Researcher: The target is a calponin-homology (CH) domain-containing protein from Clupeocephala.

Target sequence: MFSKPTPFSDSKPVRENTKTAESKPKLRRSQSFGISSASSIKQLLLEWCCSKTIGYQHIDIHNFSSSWTDGMAFCALVHSFFPTEFDYNELNPAHHKHNLDLAFTTAEEKADCIRLIEVDDMMAMGKNPDPMCVFTYVQSLYNHLRRFE

Starting binder: GREEIRREIRETEAELRRMRARRSRYKDILRALVFRLFRLVEYGRSGDVEEQIAEVQDEIEEYDEAERAVFHYIRELEAWRRELRRRLAQ

Predicted structure:
């Protein structure tokens, strides 16, 4: 397209600039997960991650912490939806920062998944990243990647 | 002319700054909402915890849609700026 973009306010979702988005009825039924139990939400998200990464080497997804440290689980998950974007078999589990950066970049570029955590945050947390941080990003990956199922 | 193209570039860059700031606010809101979801999932014990989870999930979806729209617009503005710079180099 070689024409000037339409200004955002002309075609944007209304609720970004209005109090309506913040005053929406709180009694509406949620469509995300559709789960009423706290333990079921974590279990279903883990099961989803495992189901999408069947057959991928160098991963063992069993928590929202150490399973994600080297970035390979993130790469496997993202690659399962976009297998032409990079070569999973060429990845080195020892190259944590590279793996994390590749996965986060691909998810943002192909699935519009904003980086709710940063690569440097994962690197700083070391071998046992904070489960709240990892869950936060994996939940966001689920929300964005499931549209391609 | 060239002066008009330079003015358009400046206007596009100002719009980019505003939209990137808005996107950054949506990122902060989304992160806080998913942190709250995690806390409800891990530690929620009240009789209305399921309703609170559903409400947070709804807000996450709404801000997700808003953030995606802003991100798409930012990409359009960046492409327009590249085109304007190309025209200026001629």
């Amino acid at each position: 397209m070689f024409s000037k973009p339409t200004p955002f306010s002309d075609s944007k979702p209304v609720r970004e600039n209005t109090k309506t988005a913040e005053s929406k009825p709180k009694l509406r039924r949620s469509q995300s997960f559709g789960i009423s139990s706290a333990s079921s939400i974590k279990q279903l998200l883990l099961e989803w991650c495992c189901s999408k990464t069947i057959g991928y080497q160098h991963i063992d997804i069993h928590n929202f912490s150490s399973s994600w440290t080297d970035g390979m689980a993130f790469c496997a998950l993202v690659h399962s939806f976009f297998p032409t974007e990079f070569d999973y078999n060429e990845l080195n589990p020892a190259h944590h920062k590279h793996n994390l950066d590749l996965a986060f970049t691909t998810a943002e570029e192909k699935a519009d998944c904003i980086r709710l955590i940063e690569v440097d945050d994962m690197m700083a947390m070391g071998k046992n990243p904070d489960p709240m941080c990892v869950f936060t990003y994996v939940q966001s990956l689920y929300n964005h990647l499931r549209r391609f199922e | 002319g060239r002066e008009e193209i330079r003015r358009e570039i400046r206007e596009t860059e100002a719009e980019l700054r505003r939209m990137r700031a808005r996107r950054s606010r949506y990122k902060d809101i989304l992160r806080a909402l998913v942190f709250r979801l995690f806390r409800l999932v891990e530690y929620g014990r009240s009789g209305d915890v399921e309703e609170q989870i559903a409400e947070v999930q709804d807000e996450i979806e709404e801000y997700d849609e808003a953030e995606r729209a802003v991100f798409h617009y930012i990409r359009e503005l960046e492409a327009w700026r590249r085109e304007l710079r190309r025209r200026l180099a001629q």

Modeller: Every structure and outcome here comes from computation, with nothing measured in an assay.

Researcher: One design swaps the binder's arginine 22 to glutamate, leucine 30 to tyrosine, leucine 40 to glutamine and leucine 77 to isoleucine. Arg22 and Leu77 rest on target Phe8 and Pro5; the others only graze the target. Is predicted binding up, down or flat?

Modeller: Down, sharply, so the start remains the incumbent. Tyr30 hydrogen-bonds to target Asn143, but Glu22 nearly loses target Phe8 and sits near its Asp10, where like charges may repel.

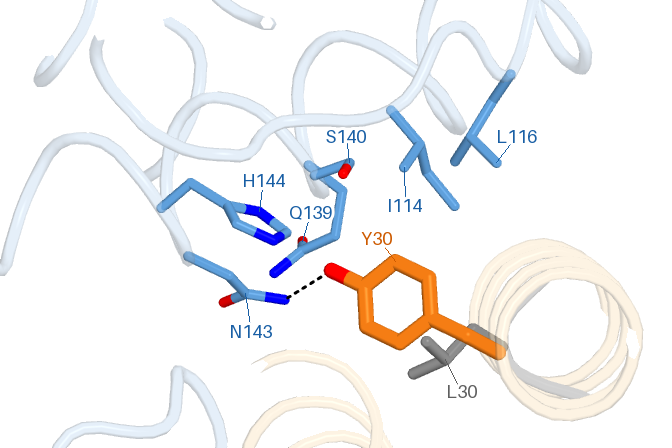
Leucine 30 to tyrosine near target Leu116, Ser140 and Asn143, with the old side chain gray, the new one orange and target residues blue. Here and below, any dashes link polar atoms that lie close in one sampled model; some don't hold up in repeat predictions, and the text doesn't count them.

Researcher: Take glutamate 55 to serine and phenylalanine 71 to valine. Only Phe71 has a steady partner, target Glu108. Do they reduce the predicted hold?

Modeller: Yes, greatly. Neither new residue keeps a contact, and binder Arg23 leaves target Ile114. Valine is probably too short to replace the ring.

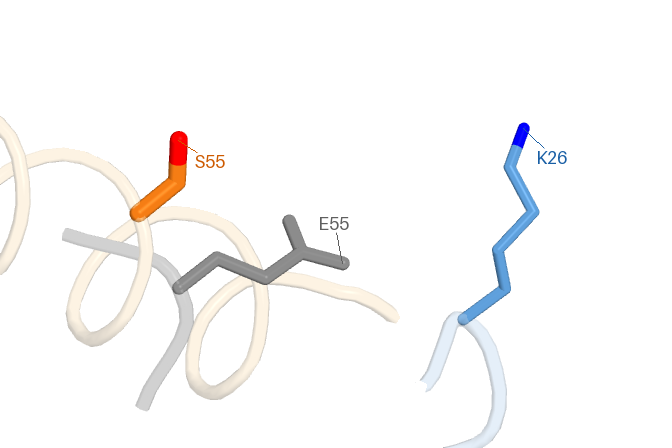
Glutamate 55 to serine, with target Lys26.

Researcher: Verdict on arginine 68 to proline with arginine 75 to tyrosine? Arg68 lies against target Asp112 and His144, near Arg147's like charge; Arg75 brushes target Glu109 and Asp112.

Modeller: Detrimental, as predicted binding goes. Pro68 keeps only Asp112, and Tyr75 has no steady partner. Removing two positive charges beside acidic residues may contribute.

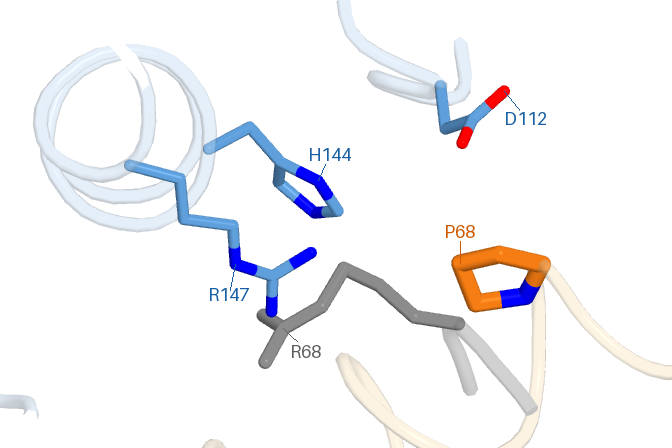
Arginine 68 to proline, with target Asp112, His144 and Arg147.

Researcher: Rate arginine 31 to phenylalanine with leucine 40 to glutamate. Arg31 grazes target Leu116 and Thr136, and Leu40 target Ala38.

Modeller: The pair hurts predicted binding badly. Phe31 settles on Thr136 while binder Phe35 loses it, so the rings may compete. Glu40 still only skims Ala38.

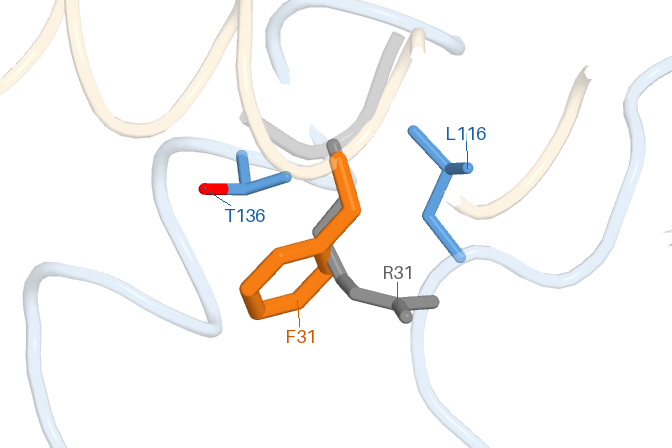
Arginine 31 to phenylalanine, with target Leu116 and Thr136.

Researcher: What do lysine 27 to arginine and aspartate 58 to glutamate do to the complex? Lys27 meets target Ile114, hydrogen-bonds to Arg115's backbone and forms a salt bridge with Glu118. Asp58 touches target Ser30.

Modeller: They weaken it in the model. Arg27 keeps all those interactions, while Glu58 loses Ser30. Both charges are preserved, so side-chain length or shape may matter.

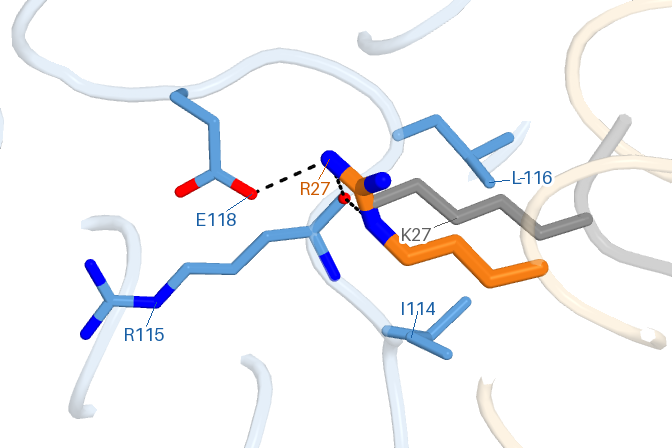
Lysine 27 to arginine, with target Ile114, Arg115 and Glu118.

Researcher: Suppose the incumbent acquires valine 34 to aspartate and leucine 37 to arginine. Both sit on target Phe135 and Gln139, and Val34 also on Thr136. Which way would binding move?

Modeller: Far downward, most likely, with no reliable placement of the binder. Burying charges against this largely nonpolar helix face is probably costly.

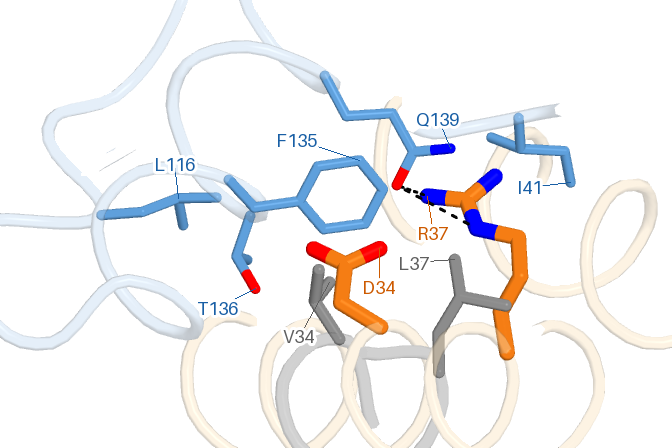
Valine 34 to aspartate and leucine 37 to arginine, with target Phe135, Thr136 and Gln139.

Researcher: Up, down or flat for glutamate 62 to isoleucine, alanine 66 to arginine, valine 70 to isoleucine and leucine 77 to valine? Glu62, Val70 and Leu77 touch target Arg15, Phe8 and Pro5 respectively; Ala66 has no partner.

Modeller: Down, in the prediction. Ile70 and Val77 keep their partners, but Ile62 and Arg66 merely brush the loop around target Pro13. Losing an acid beside Arg15 may matter.

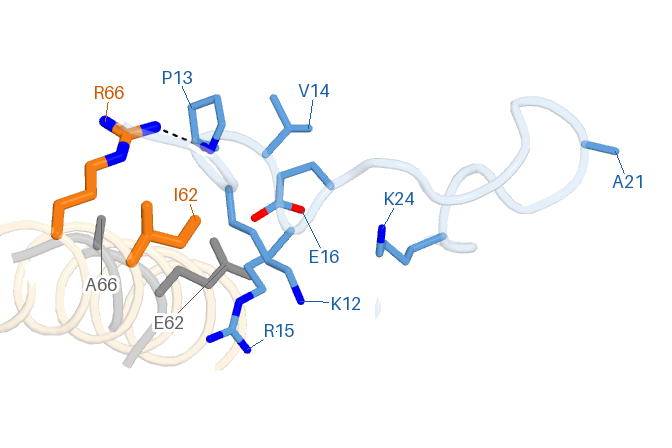
Glutamate 62 to isoleucine and alanine 66 to arginine, with target Lys12, Pro13 and Arg15.

Researcher: Do arginine 31 to glutamine and phenylalanine 71 to isoleucine loosen the hold? Arg31 skims target Leu116 and Thr136; Phe71 leans on target Glu108.

Modeller: Yes, the predicted hold collapses and the docking becomes uncertain. Both positions have now figured in two heavy losses, so either original could be important.

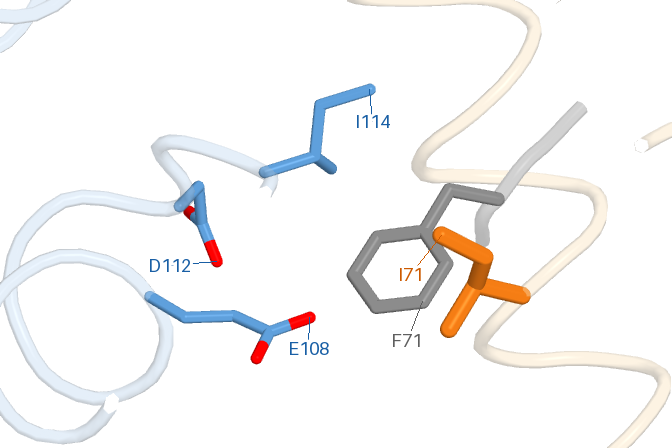
Phenylalanine 71 to isoleucine, with target Glu108, Asp112 and Ile114.

Researcher: Your verdict on methionine 19 to phenylalanine with valine 41 to isoleucine? Met19 touches target Phe8; binder Val41 touches the target's own Ile41 and Lys42.

Modeller: Beneficial by prediction, making this the incumbent. Phe19 stays on Phe8, and binder Ile41 additionally reaches target Phe135. Its extra carbon plausibly fills a hydrophobic gap.

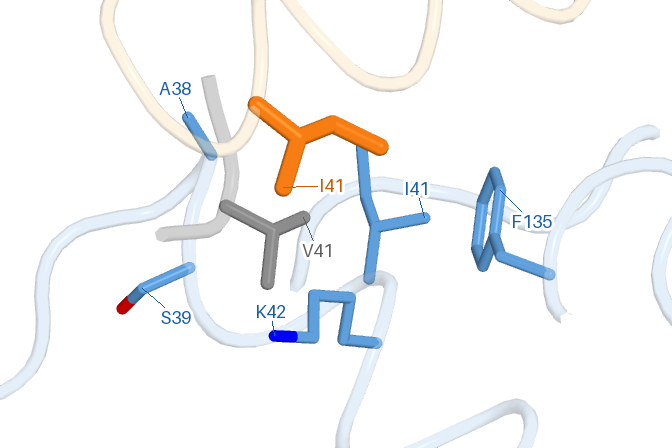
Valine 41 to isoleucine, with target Ile41, Lys42 and Phe135.

Researcher: How do you rate phenylalanine 38 to methionine with alanine 69 to leucine? Phe38 nestles against target Pro131, Met132 and Phe135; Ala69 meets target Phe8.

Modeller: They hurt severely in the model, which finds no dependable arrangement. Methionine may fill that patch less well than a flat ring, or leucine may crowd Phe8.

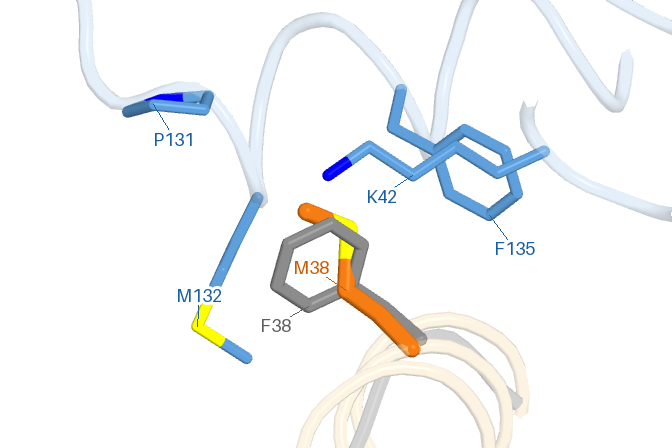
Phenylalanine 38 to methionine, with target Pro131, Met132 and Phe135.

Researcher: What about phenylalanine 38 to aspartate with glutamate 42 to glutamine? Phe38 covers that same patch, and Glu42 pairs with target Lys42. What happens to the complex's strength?

Modeller: It is predicted to weaken greatly, leaving the binder's position unresolved. A charge on nonpolar surface and a forfeited salt bridge are both plausible causes.

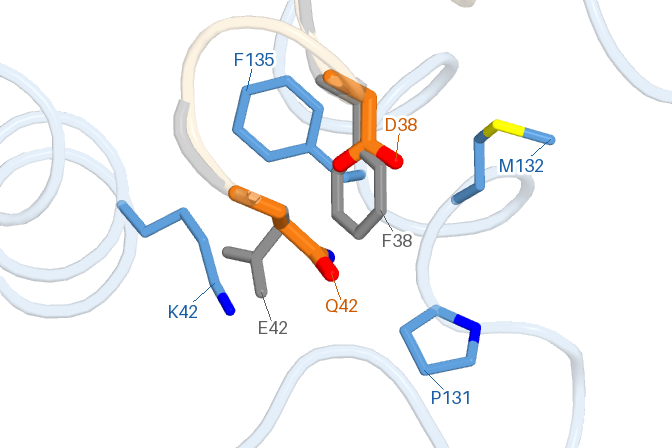
Phenylalanine 38 to aspartate and glutamate 42 to glutamine, laid onto the earlier design's pose, with target Lys42, Met132 and Phe135.

Researcher: Imagine arginine 22 to tryptophan, lysine 27 to glutamine, phenylalanine 35 to serine and arginine 39 to valine. Arg22 and Lys27 pair with target Asp10 and Glu118. Phe35 covers target Met132, Cys133 and Thr136, and Arg39 also touches Met132. Where would binding go?

Modeller: Steeply downward, most likely; no trustworthy pose emerges. The swaps remove salt-bridging charges and an aromatic anchor together, so blame can't be divided.

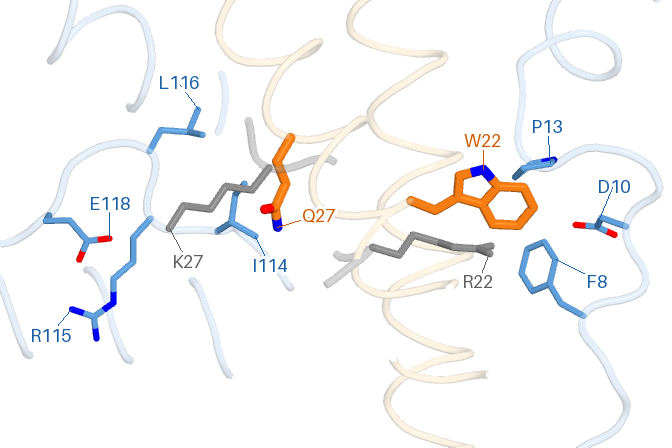
Lysine 27 to glutamine and arginine 22 to tryptophan, with target Asp10, Ile114 and Glu118.

Researcher: Glutamate 65 to leucine and valine 70 to arginine: up, down or flat? Glu65 has no steady partner, and Val70 rests on target Phe8.

Modeller: Predicted binding is down. Arg70 keeps Phe8 and adds a salt bridge to target Asp10 and a hydrogen bond to its Ser11 backbone. Leu65 stays unengaged, and binder Arg39 leaves target Met132. These contacts don't readily explain the drop.

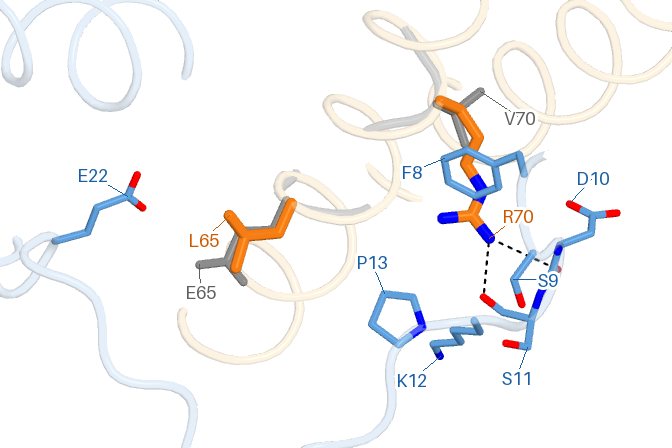
Valine 70 to arginine and glutamate 65 to leucine, with target Phe8, Asp10 and Ser11.

Researcher: Is the hold reduced by isoleucine 41 to valine with glutamate 50 to glutamine? Binder Ile41 touches target Ile41, Lys42 and Phe135; Glu50 meets target Arg29 and hydrogen-bonds to Ser37.

Modeller: Yes, heavily, in the model. Val41 touches target Ala38 but loses Phe135, and Gln50 loses both partners. Binder Phe35 and Arg39 shed contacts too, suggesting the hydrophobic center loosens.

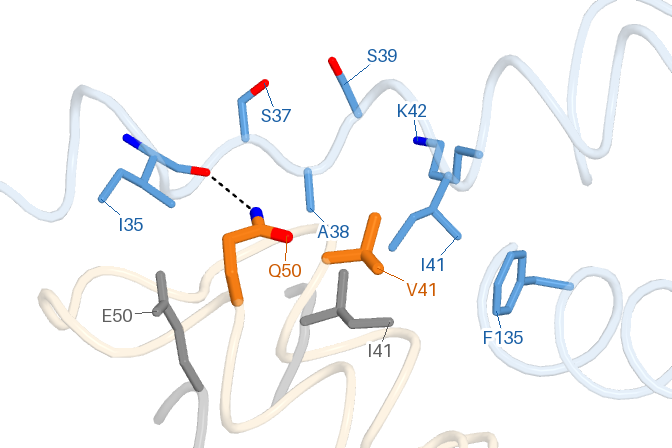
Isoleucine 41 to valine and glutamate 50 to glutamine, with target Ser37, Ala38 and Phe135.

Researcher: Verdict on lysine 27 to aspartate, phenylalanine 38 to leucine, tyrosine 73 to glutamate and glutamate 76 to arginine? In order, their target partners include Glu118, Phe135, Pro7 with Phe8, and Pro5.

Modeller: Strongly detrimental by prediction, with no settled binding mode. Asp27 would face a like charge, and two rings disappear. Every replacement of Phe38 has accompanied a large loss, though never alone.

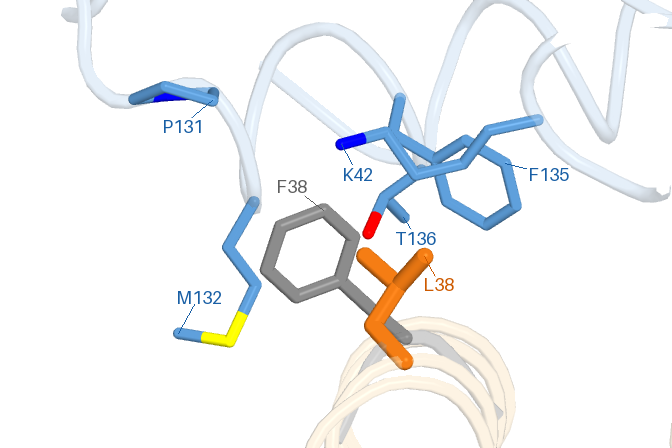
Phenylalanine 38 to leucine, laid onto the earlier design's pose, with target Pro131, Met132 and Phe135.

Researcher: Rate tyrosine 63 to glycine with arginine 68 to methionine. Tyr63 has no steady contact; Arg68 touches target Asp112, close to Arg147.

Modeller: They help predicted binding, and this becomes the incumbent. Met68 lies against target Asp112, His144 and Arg147, though binder Asp64 loses its hydrogen bond to His144. Methionine plausibly removes repulsion while keeping the reach proline lacked. Gly63 contacts nothing, so its share is unknown.

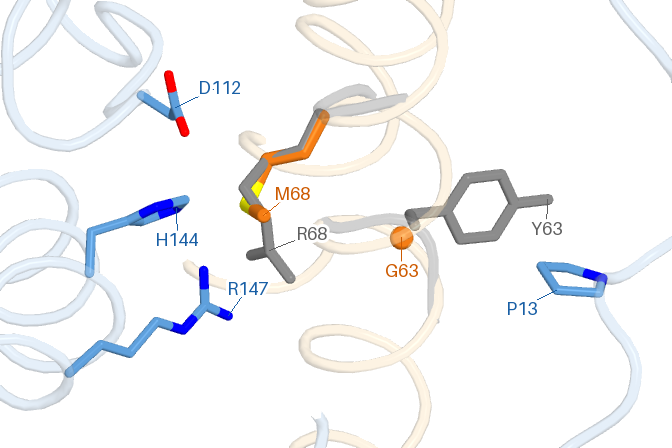
Arginine 68 to methionine and tyrosine 63 to glycine, with target Asp112, His144 and Arg147.

Researcher: What do valine 34 to histidine, glutamate 50 to phenylalanine, glutamine 57 to methionine and alanine 69 to proline do to the complex? Val34 sits on target Phe135, Thr136 and Gln139. Glu50 forms a salt bridge with target Arg29, Gln57 meets target Lys26, and Ala69 target Phe8.

Modeller: They strengthen it in the model, giving a new incumbent. His34 trades Phe135 for target Leu116, and Phe50 covers target Phe33, Ser37 and Ala38. Met57 grazes target Ile41, while Pro69 keeps Phe8. Broader packing may explain it, but no swap is isolated.

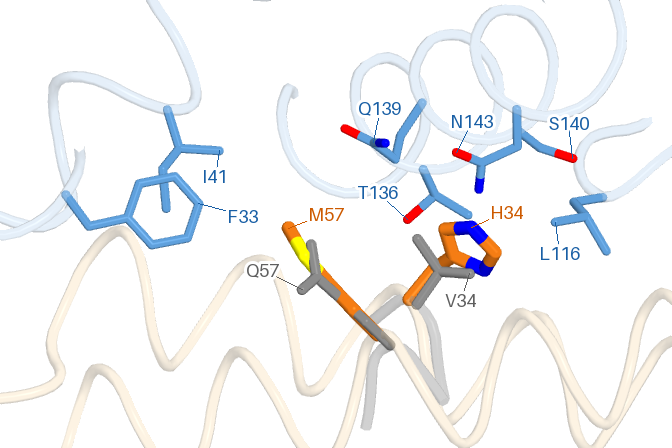
Valine 34 to histidine and glutamine 57 to methionine, with target Ile41, Leu116, Thr136 and Gln139.

Researcher: If the incumbent takes glutamate 61 to glutamine and glutamate 83 to valine, which way would binding move? Glu61 brushes target Ser23, and Glu83 touches target Phe2.

Modeller: Probably nowhere, so the incumbent stays. Both contacts vanish, and binder Trp80 and Arg87 also release Phe2, suggesting the target's very tip contributes little.

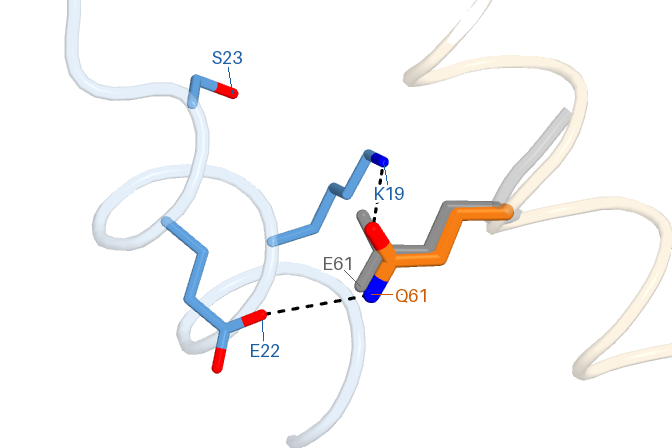
Glutamate 61 to glutamine, with target Lys19, Glu22 and Ser23.

Researcher: Up, down or flat for phenylalanine 19 to methionine with phenylalanine 50 to glutamate? Phe19 touches target Phe8; Phe50 covers target Phe33, Ser37 and Ala38.

Modeller: Flat, in the prediction, and the incumbent stands. Met19 keeps Phe8, while Glu50 only skims Ser37 and Ala38. Unless the effects cancel, neither ring is essential, which points to their companion swaps for the earlier gains.

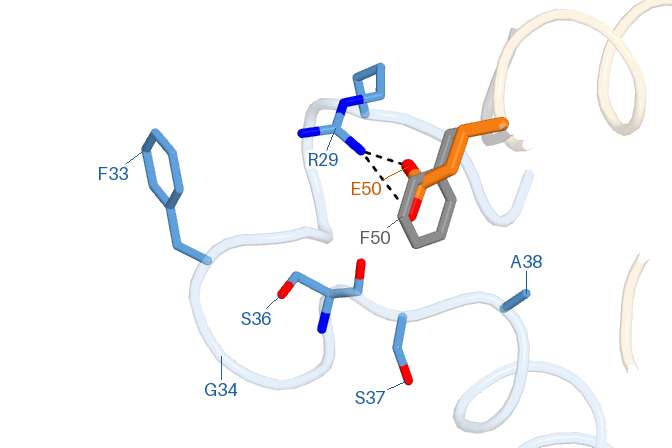
Phenylalanine 50 to glutamate, with target Phe33, Ser37 and Ala38.

Researcher: Which design is best overall?

Modeller: The one carrying Phe19, His34, Ile41, Phe50, Met57, Gly63, Met68 and Pro69. It is predicted to bind far better than the start, with a confidently modelled interface.

Its sequence: GREEIRREIRETEAELRRFRARRSRYKDILRALHFRLFRLIEYGRSGDVFEQIAEVMDEIEEGDEAEMPVFHYIRELEAWRRELRRRLAQ

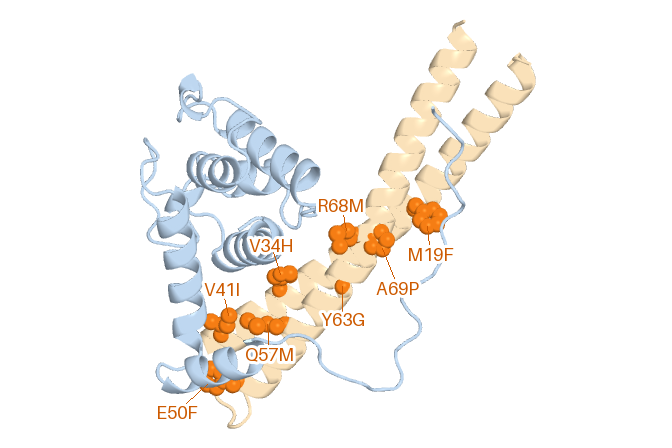
The whole final complex, with the target pale blue, the binder pale orange and side chains that differ from the start as orange spheres.

Researcher: What does this target want from a binder?

Modeller: The predictions favor a hydrophobic center, with binder Phe35, Leu37, Phe38 and Ile41 covering the target helix from Pro131 to Thr136. Histidine suits position 34 at its edge. Around it they favor complementary charges: binder Arg22, Arg23, Lys27 and Glu42 facing target Asp10, Glu108, Glu118 and Lys42 respectively. They also favor a ring at binder 71 against target Glu108, a long neutral side chain at 68 near target Arg147, and compact residues at 69 and 70 joining Tyr73 on target Phe8.

They disfavor charges in the center, replacing the rings at 35, 38 or 71, and breaking those salt bridges. Binder positions 19, 50, 61 and 83 look more forgiving. Since swaps always come in groups, each single-position preference remains an inference.